Interviewer: What surface does this antibody Fv cover on its target, the CGEA protein from Bacillus?

Designer: A patch of strands and adjoining loops, rich in threonine, valine and proline. All the complexes here are modelled, so both structures and binding outcomes are predictions, not measurements.

Interviewer: Residues are numbered sequentially along each chain.

The target is: MFLCNLFGCSGTACHIFKNLLPGTVVTVTGKSGNIIGPATFTDFDANSCTVTLVEEISVSPPTTSVTKISCKEIESVTFII

The starting binder is: VH: QVQLQESGGGLVNLGGSMTLSCVASGFTFDNALMSWVRQTPEKTLELVAAIITVGDSTYYPDTLKGRVTISRDNAKKTLYLQMSSLNFEDTALYYCARIHVTYQSIAYWGQGTTVTVSS VL: DIELTQSPPSLPVSLGDQVSISCRSSQSHLLLNGIYYLHWYLQKPGQSPKLVIYKNSDRASGVPDRFSGSGSGTDFTLKISRVAAEDLGLYFCSQNLNLSLTFGSGTKLEIK

The predicted pose of the binder on its target:
């Protein structure tokens, strides 16, 4: 955490999310190979390098989940402009 | 069961302002992607505003920016739409709607509240 | 913005007919990760719109199997294999990707 704040949010994924409009539907692959998405990108916190992604996990009743992930732990981002 | 109940519509003078409310129940409102969709007298459907729960980001069509504000009160499970500088094209039936966060379809619509702009 | 053109604007039918409603998108980018962000709604007189088909081909809860959606690229179709009285009303296609929601102009399904 401290080193992230000291050096800023560097790397390809961090640059992408810094400029991405909230509401964009994305799929991310983490460096561990885990996949999150399709999910809606809702927030990027440049102080902590944290991306917030929201997914629908139930339809009746509608239930959402919130995932917070460091942009430094993201290998790839798929989205449509 | 999911319920969305709109209120606050009515007659408003040209150039006036008004606030619509939508009370929600039957789902986790705090994390929901909520919106206002209106239907004109010609039956055309149009997005008016959307609000993304986490981060409180809002979306407005370019034609409405500066005149509308969407907001929410999670404690009251209530969605709001503030409209100002109303014109005749704002006459419509206004629906509160929950947008599926991932697929962005709308399975849950309220009954609507009618706004009529008169001179 | 993505424009959705529906045809026909009015579709007179007899009960039991098979019918098709067309929705054409001005742009082909409705597909993301194998998912089309194209949906169909039915609005019966005096009622709110109701979701019939989402993601191009998936039926919403409670929708009978006489409804089917198909299409790819820019051309999408809603089919009703045997029109029942409860199927009459105004049909809309919609696309909603990245909150850029637009609706088609509508197709009125009505008795001849």
């Amino acid at each position: 955490m401290f080193l992230c704040n000291l050096f800023g949010c560097s790397g390809t994924a961090c640059h992408i999310f810094k400029n991405l409009l909230p509401g964009t539907v994305v799929t991310v692959t983490g460096k561990s190979g885990n996949i999150i998405g399709p999910a809606t990108f809702t927030d990027f916190d440049a102080n902590s390098c944290t991306v917030t992604l929201v997914e629908e996990i139930s339809v009746s009743p509608p239930t959402t989940s919130v995932t917070k992930i460091s942009c430094k732990e993201i290998e790839s981002v798929t989205f449509i402009i | 069961q999911v319920q969305l109940q709109e209120s606050g519509g009515g007659l408003v003078n040209l150039g006036g302002s008004m606030t619509l409310s939508c009370v929600a129940s039957g789902f986790t409102f705090d994390n929901a992607l909520m919106s206002w969709v209106r239907q004109t007298p010609e039956k055309t459907l149009e997005l008016v505003a959307a609000i993304i729960t986490v981060g409180d980001s809002t979306y407005y069509p370019d034609t409405l920016k500066g005149r509308v504000t969407i907001s929410r009160d999670n404690a009251k499970k209530t969605l709001y739409l503030q409209m100002s500088s109303l014109n005749f094209e704002d006459t419509a039936l206004y629906y509160c709607a929950r947008i599926h966060v991932t697929y962005q379809s709308i399975a849950y619509w309220g009954q609507g509240t009618t706004v009529t702009v008169s001179s | 913005d993505i424009e959705l053109t529906q045809s026909p604007p009015s579709l007179p039918v007899s009960l039991g007919d098979q019918v098709s409603i067309s929705c054409r998108s001005s742009q082909s980018h409705l597909l993301l990760n194998g998912i089309y962000y194209l949906h169909w709604y039915l609005q019966k007189p005096g009622q709110s719109p109701k979701l019939v088909i989402y993601k191009n081909s998936d039926r919403a809860s409670g929708v009978p199997d006489r409804f089917s959606g198909s299409g790819s690229g820019t051309d999408f179709t809603l089919k009703i294999s045997r029109v029942a009285a409860e199927d009459l009303g105004l049909y809309f296609c919609s696309q909603n990707l990245n909150l850029s929601l637009t609706f088609g102009s509508g197709t009125k399904l009505e008795i001849k």

In the first trial, do VH S57T and VH V101L make it bind better?

Designer: No, predicted binding stays about the same, so the starting design remains the current lead. VH Thr57 rests on target Pro22 as serine does. VH Leu101 keeps valine's backbone hydrogen bonds to target Thr40 and Glu56, and its packing merely shifts from Glu55 to Glu56.

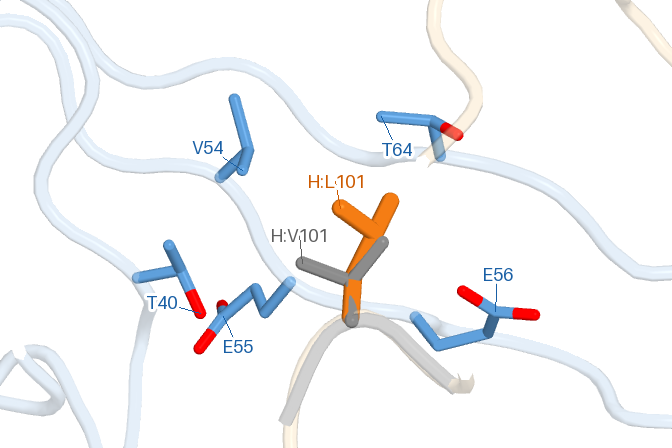
VH V101L beside target Thr40, Val54, Glu55, Glu56 and Thr64, with the old side chain gray, the new one orange and the target blue. Throughout, dashed lines are the polar contacts of just the one model drawn; the discussion ignores those that don't recur across predictions.

Interviewer: Can you tell me whether VH V54G with VH Q104L improves affinity?

Designer: No, predicted affinity drops, and the lead stands. In the lead, VH Val54 packs against target Val54 and Val66, and VH Gln104 against target Val25. Glycine may leave a hydrophobic spot uncovered, but the variant has no reliable pose to check.

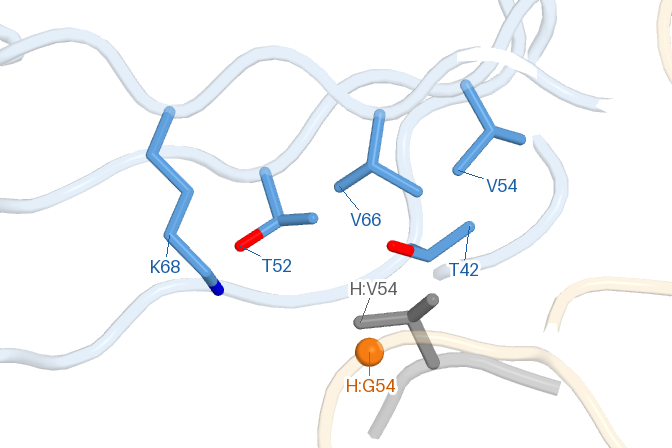
VH V54G near target Thr42, Thr52, Val54, Val66 and Lys68.

Interviewer: Rate VH G26Y as positive, negative or null for affinity.

Designer: Null, most likely, in the prediction, so it isn't kept. Glycine and tyrosine both only graze target Pro61, leaving the ring little to bury itself against.

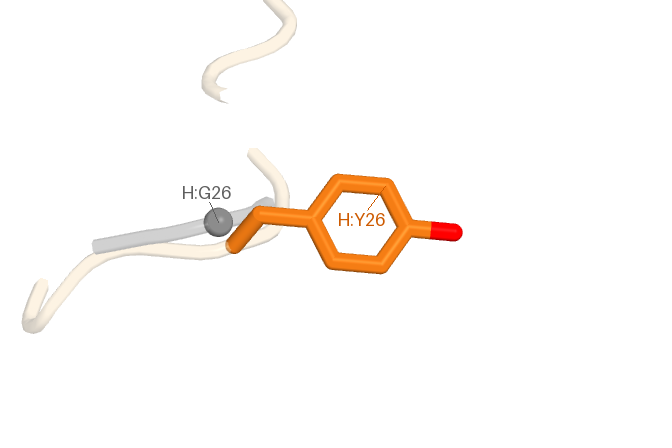
VH G26Y, with no target residue close enough to draw.

Interviewer: Give me a call on VH H100Y with VL L32G: keep, cut or indifferent?

Designer: Cut; predicted binding worsens. VH His100 lies against target Glu56, and VL Leu32 covers target Thr78 and Ile80. Losing that leucine's nonpolar surface could be costly, but the variant's placement is uncertain and either mutation could be responsible.

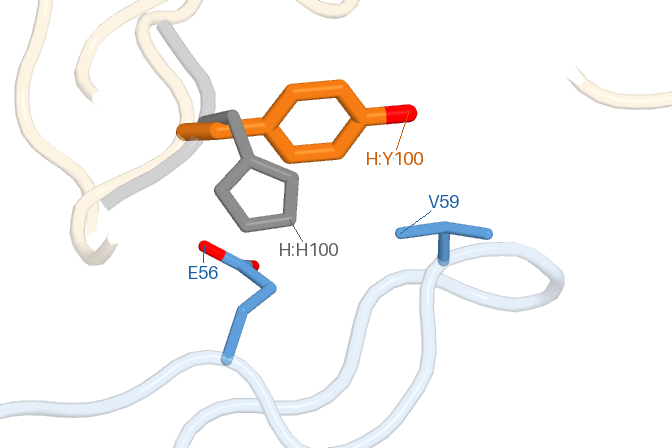
VH H100Y near target Glu56 and Val59.

Interviewer: If VH V101A went in, would the complex be more or less stable?

Designer: More stable, by prediction, and this becomes the current lead. Alanine gives up target Thr64 but keeps the backbone hydrogen bonds to Thr40 and Glu56. Meanwhile VH Leu33 gains packing on target Thr40, and VH Gln104 a hydrogen bond to it. Perhaps the small side chain lets its neighbours settle closer.

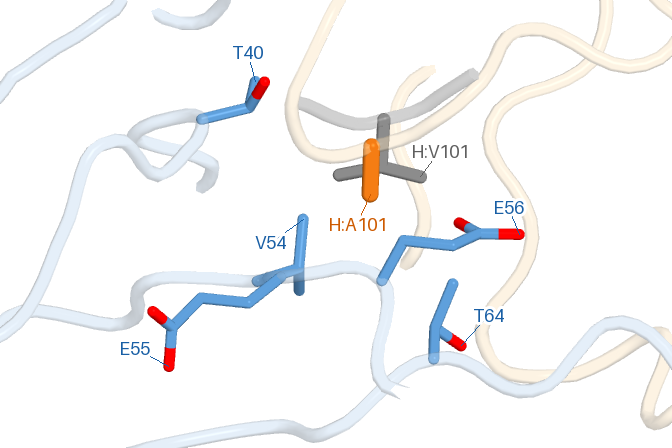
VH V101A among target Thr40, Val54, Glu55, Glu56 and Thr64.

Interviewer: Do VH A101V and VH T102I make it bind better?

Designer: No, it is predicted to bind worse, so alanine stays. With valine back, VH Leu33 and Gln104 lose their hold on target Thr40. VH Ile102 adds packing on target Ala39, but lacks the hydroxyl that lets threonine bond to the Glu56 backbone. Both changes plausibly hurt.

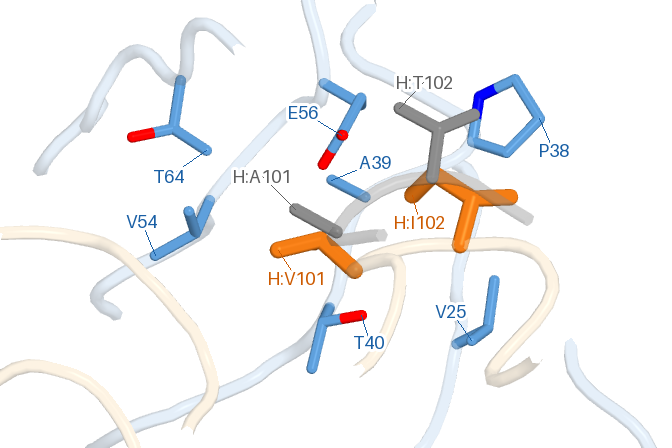
VH A101V and T102I with target Val25, Pro38, Ala39, Thr40, Val54, Glu56 and Thr64.

Interviewer: Is affinity improved by VH A101K with VL L32G?

Designer: No, predicted affinity drops sharply, and the pair is discarded. No dependable pose emerges. Lysine puts a long, charged chain where alanine tucks against target Val54 and Glu55, while glycine removes the leucine covering target Val25, Phe79 and Ile80. Their effects can't be separated.

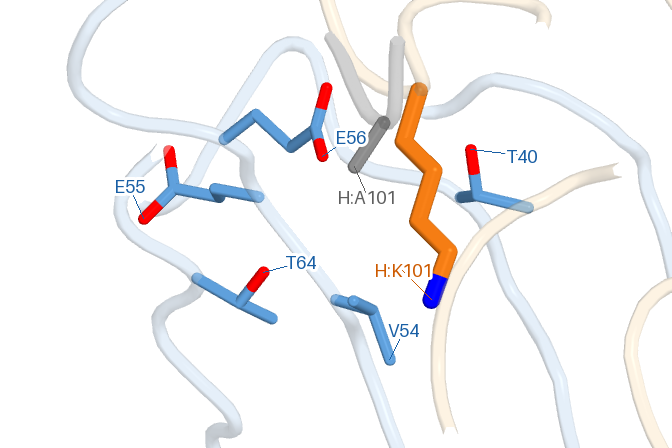
VH A101K near target Thr40, Val54, Glu55, Glu56 and Thr64.

Interviewer: How do you rate VH R98Q with VL L31V?

Designer: Negative, most likely; the modelled result leaves the lead in place. VH Arg98 forms a salt bridge with target Glu56 and packs on Pro62, whereas neutral glutamine hardly reaches either. VL residue 31 only brushes target Ile80 before and after, so I suspect the lost arginine.

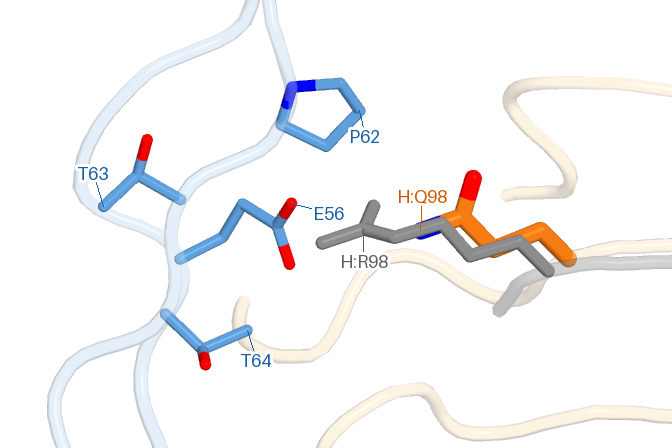
VH R98Q near target Glu56, Pro62, Thr63 and Thr64.

Interviewer: What's your call on VH T53E with VL N98I?

Designer: Cut; computed binding worsens. VL Asn98 hydrogen-bonds to the backbone of target Val25 and Ile80. Isoleucine's side chain can't, and packs on target Leu21 and Gly23 instead. VH residue 53 goes from marginal contact to nothing consistent, which makes the asparagine the likelier loss.

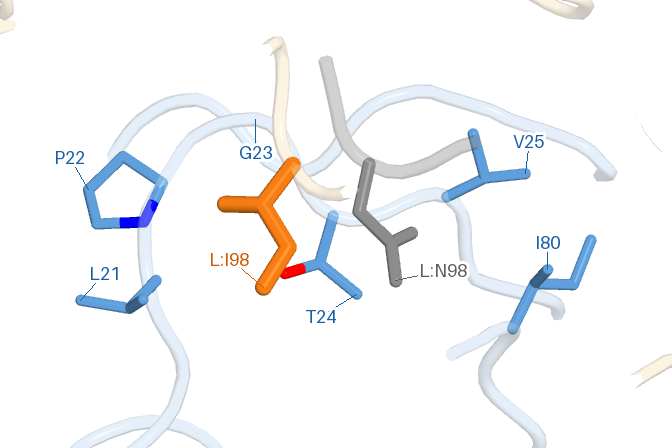
VL N98I with target Leu21, Pro22, Gly23, Thr24, Val25 and Ile80.

Interviewer: Would VL N98Y alone make the complex more or less stable?

Designer: Less stable in the prediction, so asparagine stays. Tyrosine retains the packing on target Thr24 and the bond to Ile80, but loses the bond to Val25. Neighbouring VL Leu97 also comes off target Val25. A compact amide seems to suit this stretch of exposed backbone.

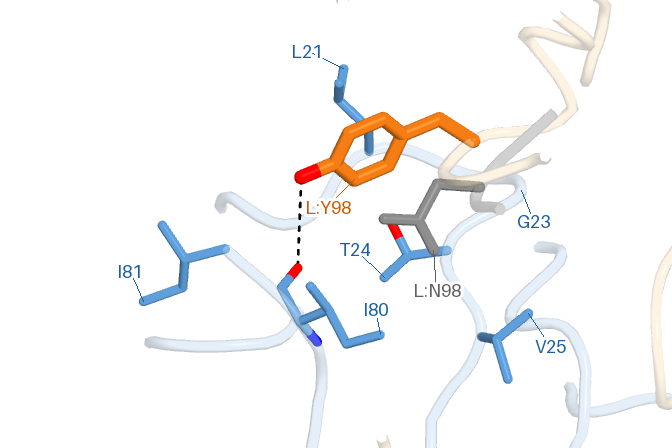
VL N98Y with target Leu21, Gly23, Thr24, Val25, Ile80 and Ile81.

Interviewer: Does VH R98E make it bind better?

Designer: No, it is predicted to bind far worse, and is rejected. The salt bridge gives way to a negative charge close to target Glu56. Together with the glutamine variant, this suggests that removing the attraction is costly and turning it into repulsion costlier still.

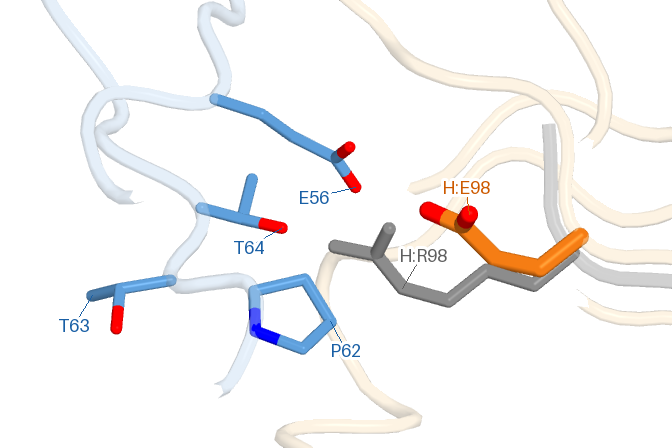
VH R98E near target Glu56, Pro62, Thr63 and Thr64.

Interviewer: Tell me whether VH A32Y with VH I52S improves affinity.

Designer: No, predicted affinity falls steeply, and the lead is unchanged. VH Ile52 packs on target Pro22 and Thr42, which serine is probably too small to span. VH Ala32 just skims target Thr64, and tyrosine might crowd that space. Without a trustworthy pose, both explanations are guesses.

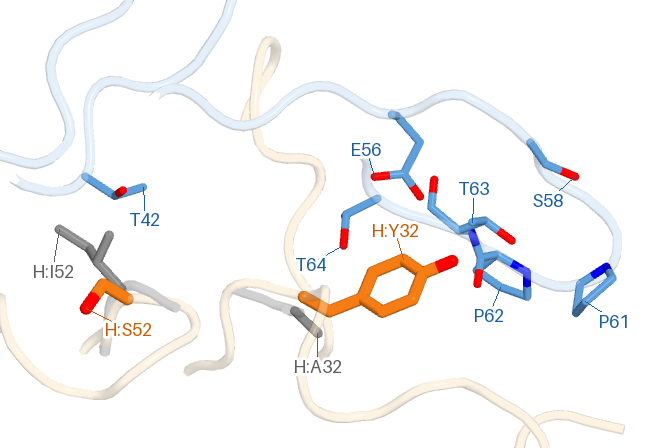
VH I52S and A32Y, laid onto the earlier design's pose, with target Thr42, Glu56, Ser58, Pro61, Pro62, Thr63 and Thr64.

Interviewer: Positive, negative or null for VH V54I with VH Y108Q?

Designer: Positive, most likely, by prediction, and both mutations enter the current lead. VH Val54 has no steady contact in the preceding lead, but the longer isoleucine reaches target Thr42, Thr52 and Val66. VH Gln108 gives up tyrosine's packing on target Pro62 and its bond to the Val59 backbone. The new hydrophobic packing may outweigh that, though neither mutation is tested alone.

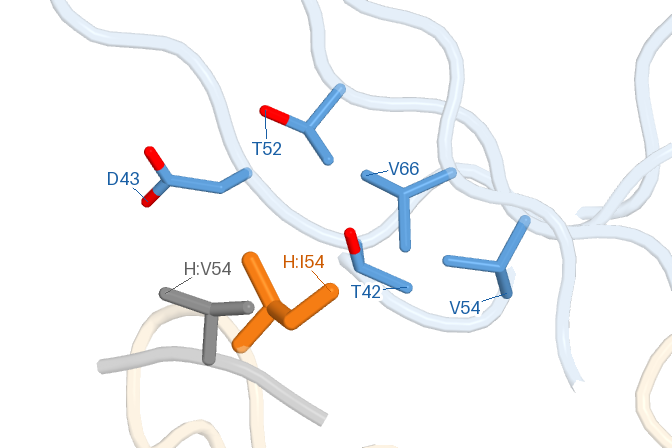
VH V54I with target Thr42, Asp43, Thr52, Val54 and Val66.

Interviewer: Keep, cut or indifferent on VL L99K?

Designer: Cut; predicted binding worsens greatly. VL Leu99 lies against target Gly23, which offers no side chain to pair with a charge. That may disfavor lysine, but the variant can't be placed with confidence, and so modest a contact doesn't explain so large a drop.

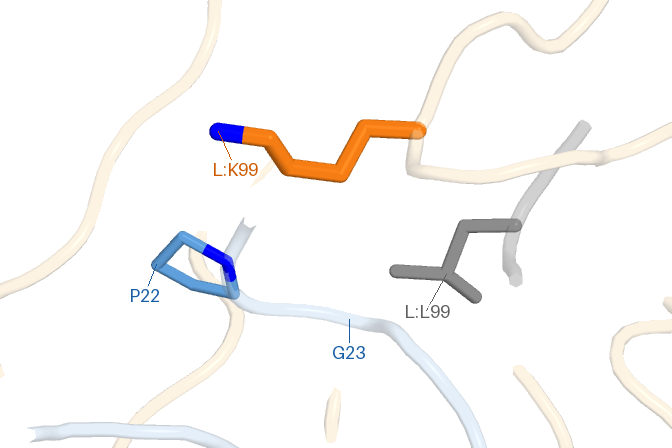
VL L99K near target Pro22 and Gly23.

Interviewer: With VH A101I and VH Q104L, is the complex more or less stable?

Designer: Much less stable, as modelled, so neither is carried forward. VH Gln104 hydrogen-bonds to target Thr40 and the Gly23 backbone, which leucine's side chain cannot do. Branched isoleucine may also fit poorly at VH 101, although the earlier leucine there shows that bulk can be tolerated. No convincing pose is available to settle it.

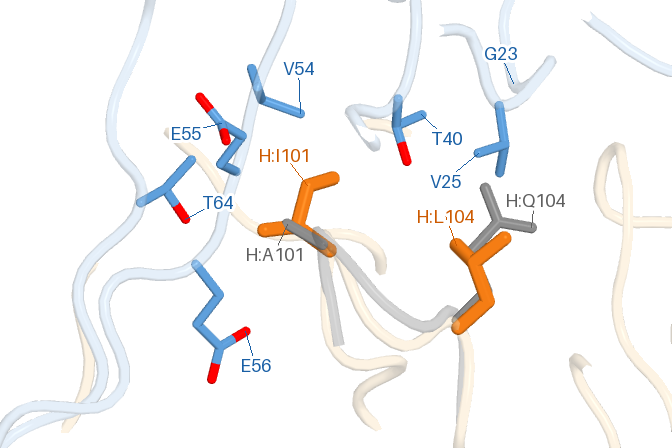
VH A101I and Q104L, laid onto the earlier design's pose, with target Gly23, Val25, Thr40, Val54, Glu55, Glu56 and Thr64.

Interviewer: Do VH F27L and VL N98I give better binding?

Designer: No, predicted binding is worse, and the lead holds. VH Phe27 packs on target Pro62, which leucine scarcely reaches. VL Ile98 again forfeits the bonds to the target backbone, and VL Leu97 again leaves target Val25, a recurring cost of replacing this asparagine.

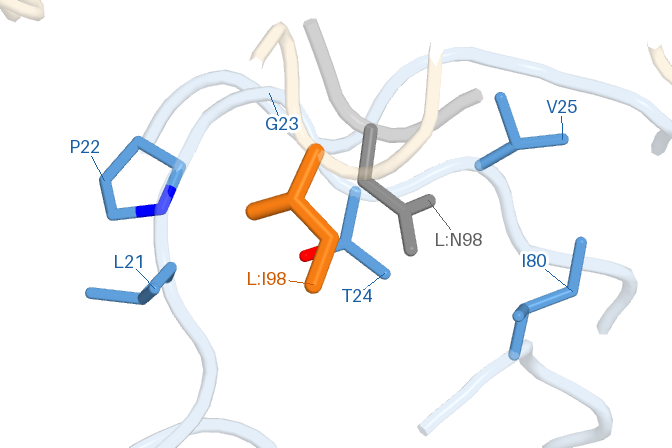
VL N98I with target Leu21, Pro22, Gly23, Thr24, Val25 and Ile80.

Interviewer: Does affinity improve with VH L33V and VL L32D?

Designer: No, predicted affinity drops, so both leucines stay. The shorter VH Val33 loses target Thr40. VL Asp32 gains a hydrogen bond to target Thr78 but loses the packing on Val25, and VH Ile54 slips off target Thr52 and Val66. The new bond apparently can't repay the lost nonpolar contact.

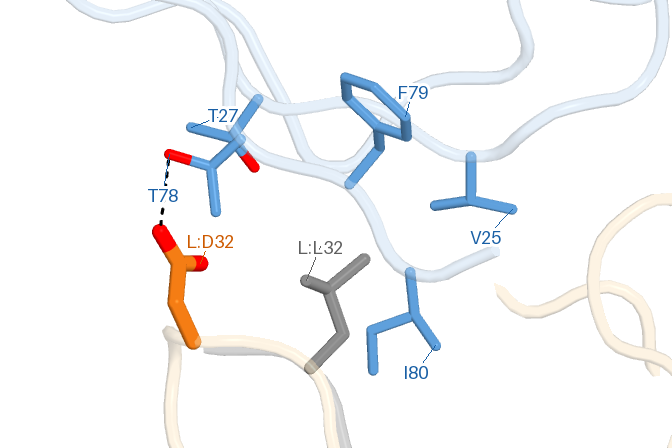
VL L32D with target Val25, Thr27, Thr78, Phe79 and Ile80.

Interviewer: Rate VH N31K with VL L31V.

Designer: Positive, most likely, in the prediction, and both are kept. VH Asn31 only packs on target Thr64, whereas lysine adds a backbone hydrogen bond there and reaches Val66, presumably with its long hydrocarbon stem. VL residue 31 stays peripheral, but VL Leu32 gains target Val26 and Ile80, while VH Phe27 loses Pro62. Either mutation could contribute.

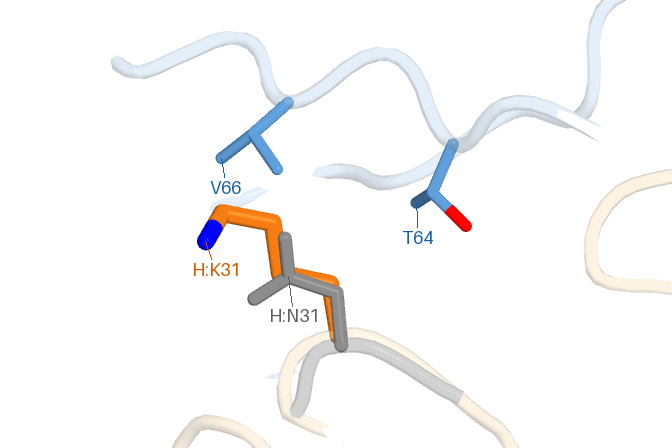
VH N31K beside target Thr64 and Val66.

Interviewer: Which design comes out best overall?

Designer: That one, which carries VH N31K, V54I, V101A and Y108Q plus VL L31V. It has a confidently modelled interface and is predicted to bind far better than the starting design.

Its sequence is: VH: QVQLQESGGGLVNLGGSMTLSCVASGFTFDKALMSWVRQTPEKTLELVAAIITIGDSTYYPDTLKGRVTISRDNAKKTLYLQMSSLNFEDTALYYCARIHATYQSIAQWGQGTTVTVSS VL: DIELTQSPPSLPVSLGDQVSISCRSSQSHLVLNGIYYLHWYLQKPGQSPKLVIYKNSDRASGVPDRFSGSGSGTDFTLKISRVAAEDLGLYFCSQNLNLSLTFGSGTKLEIK

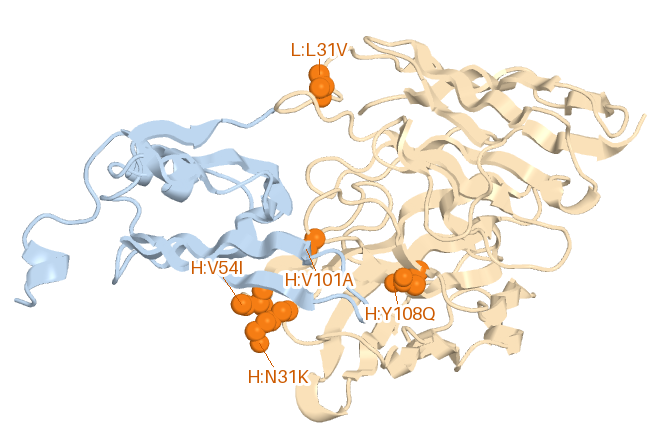
The final complex, with the target pale blue, the binder pale orange and the side chains that differ from the start as orange spheres.

Interviewer: So what does this target want from a binder?

Designer: The predictions favor a positive charge facing target Glu56, supplied by VH Arg98. They favor alanine at VH 101, whose backbone bonds to target Thr40 and Glu56, and asparagine at VL 98 against the target's Val25 backbone. VH Thr102 and Gln104 appear to be useful hydrogen-bonding partners, though that evidence comes from paired mutations.

Around that polar core, they favor aliphatic packing: VH Leu33 on target Thr40, VH Ile52 on Pro22 and Thr42, VH Ile54 and the stem of Lys31 on Val66, VL Leu32 on Val25 and Ile80, and VL Leu99 on Gly23.

They most clearly disfavor an acid at VH 98, lysine at VL 99 and tyrosine at VL 98. More tentatively, they argue against shrinking those aliphatic side chains or replacing the hydrogen-bonding ones with purely hydrophobic residues.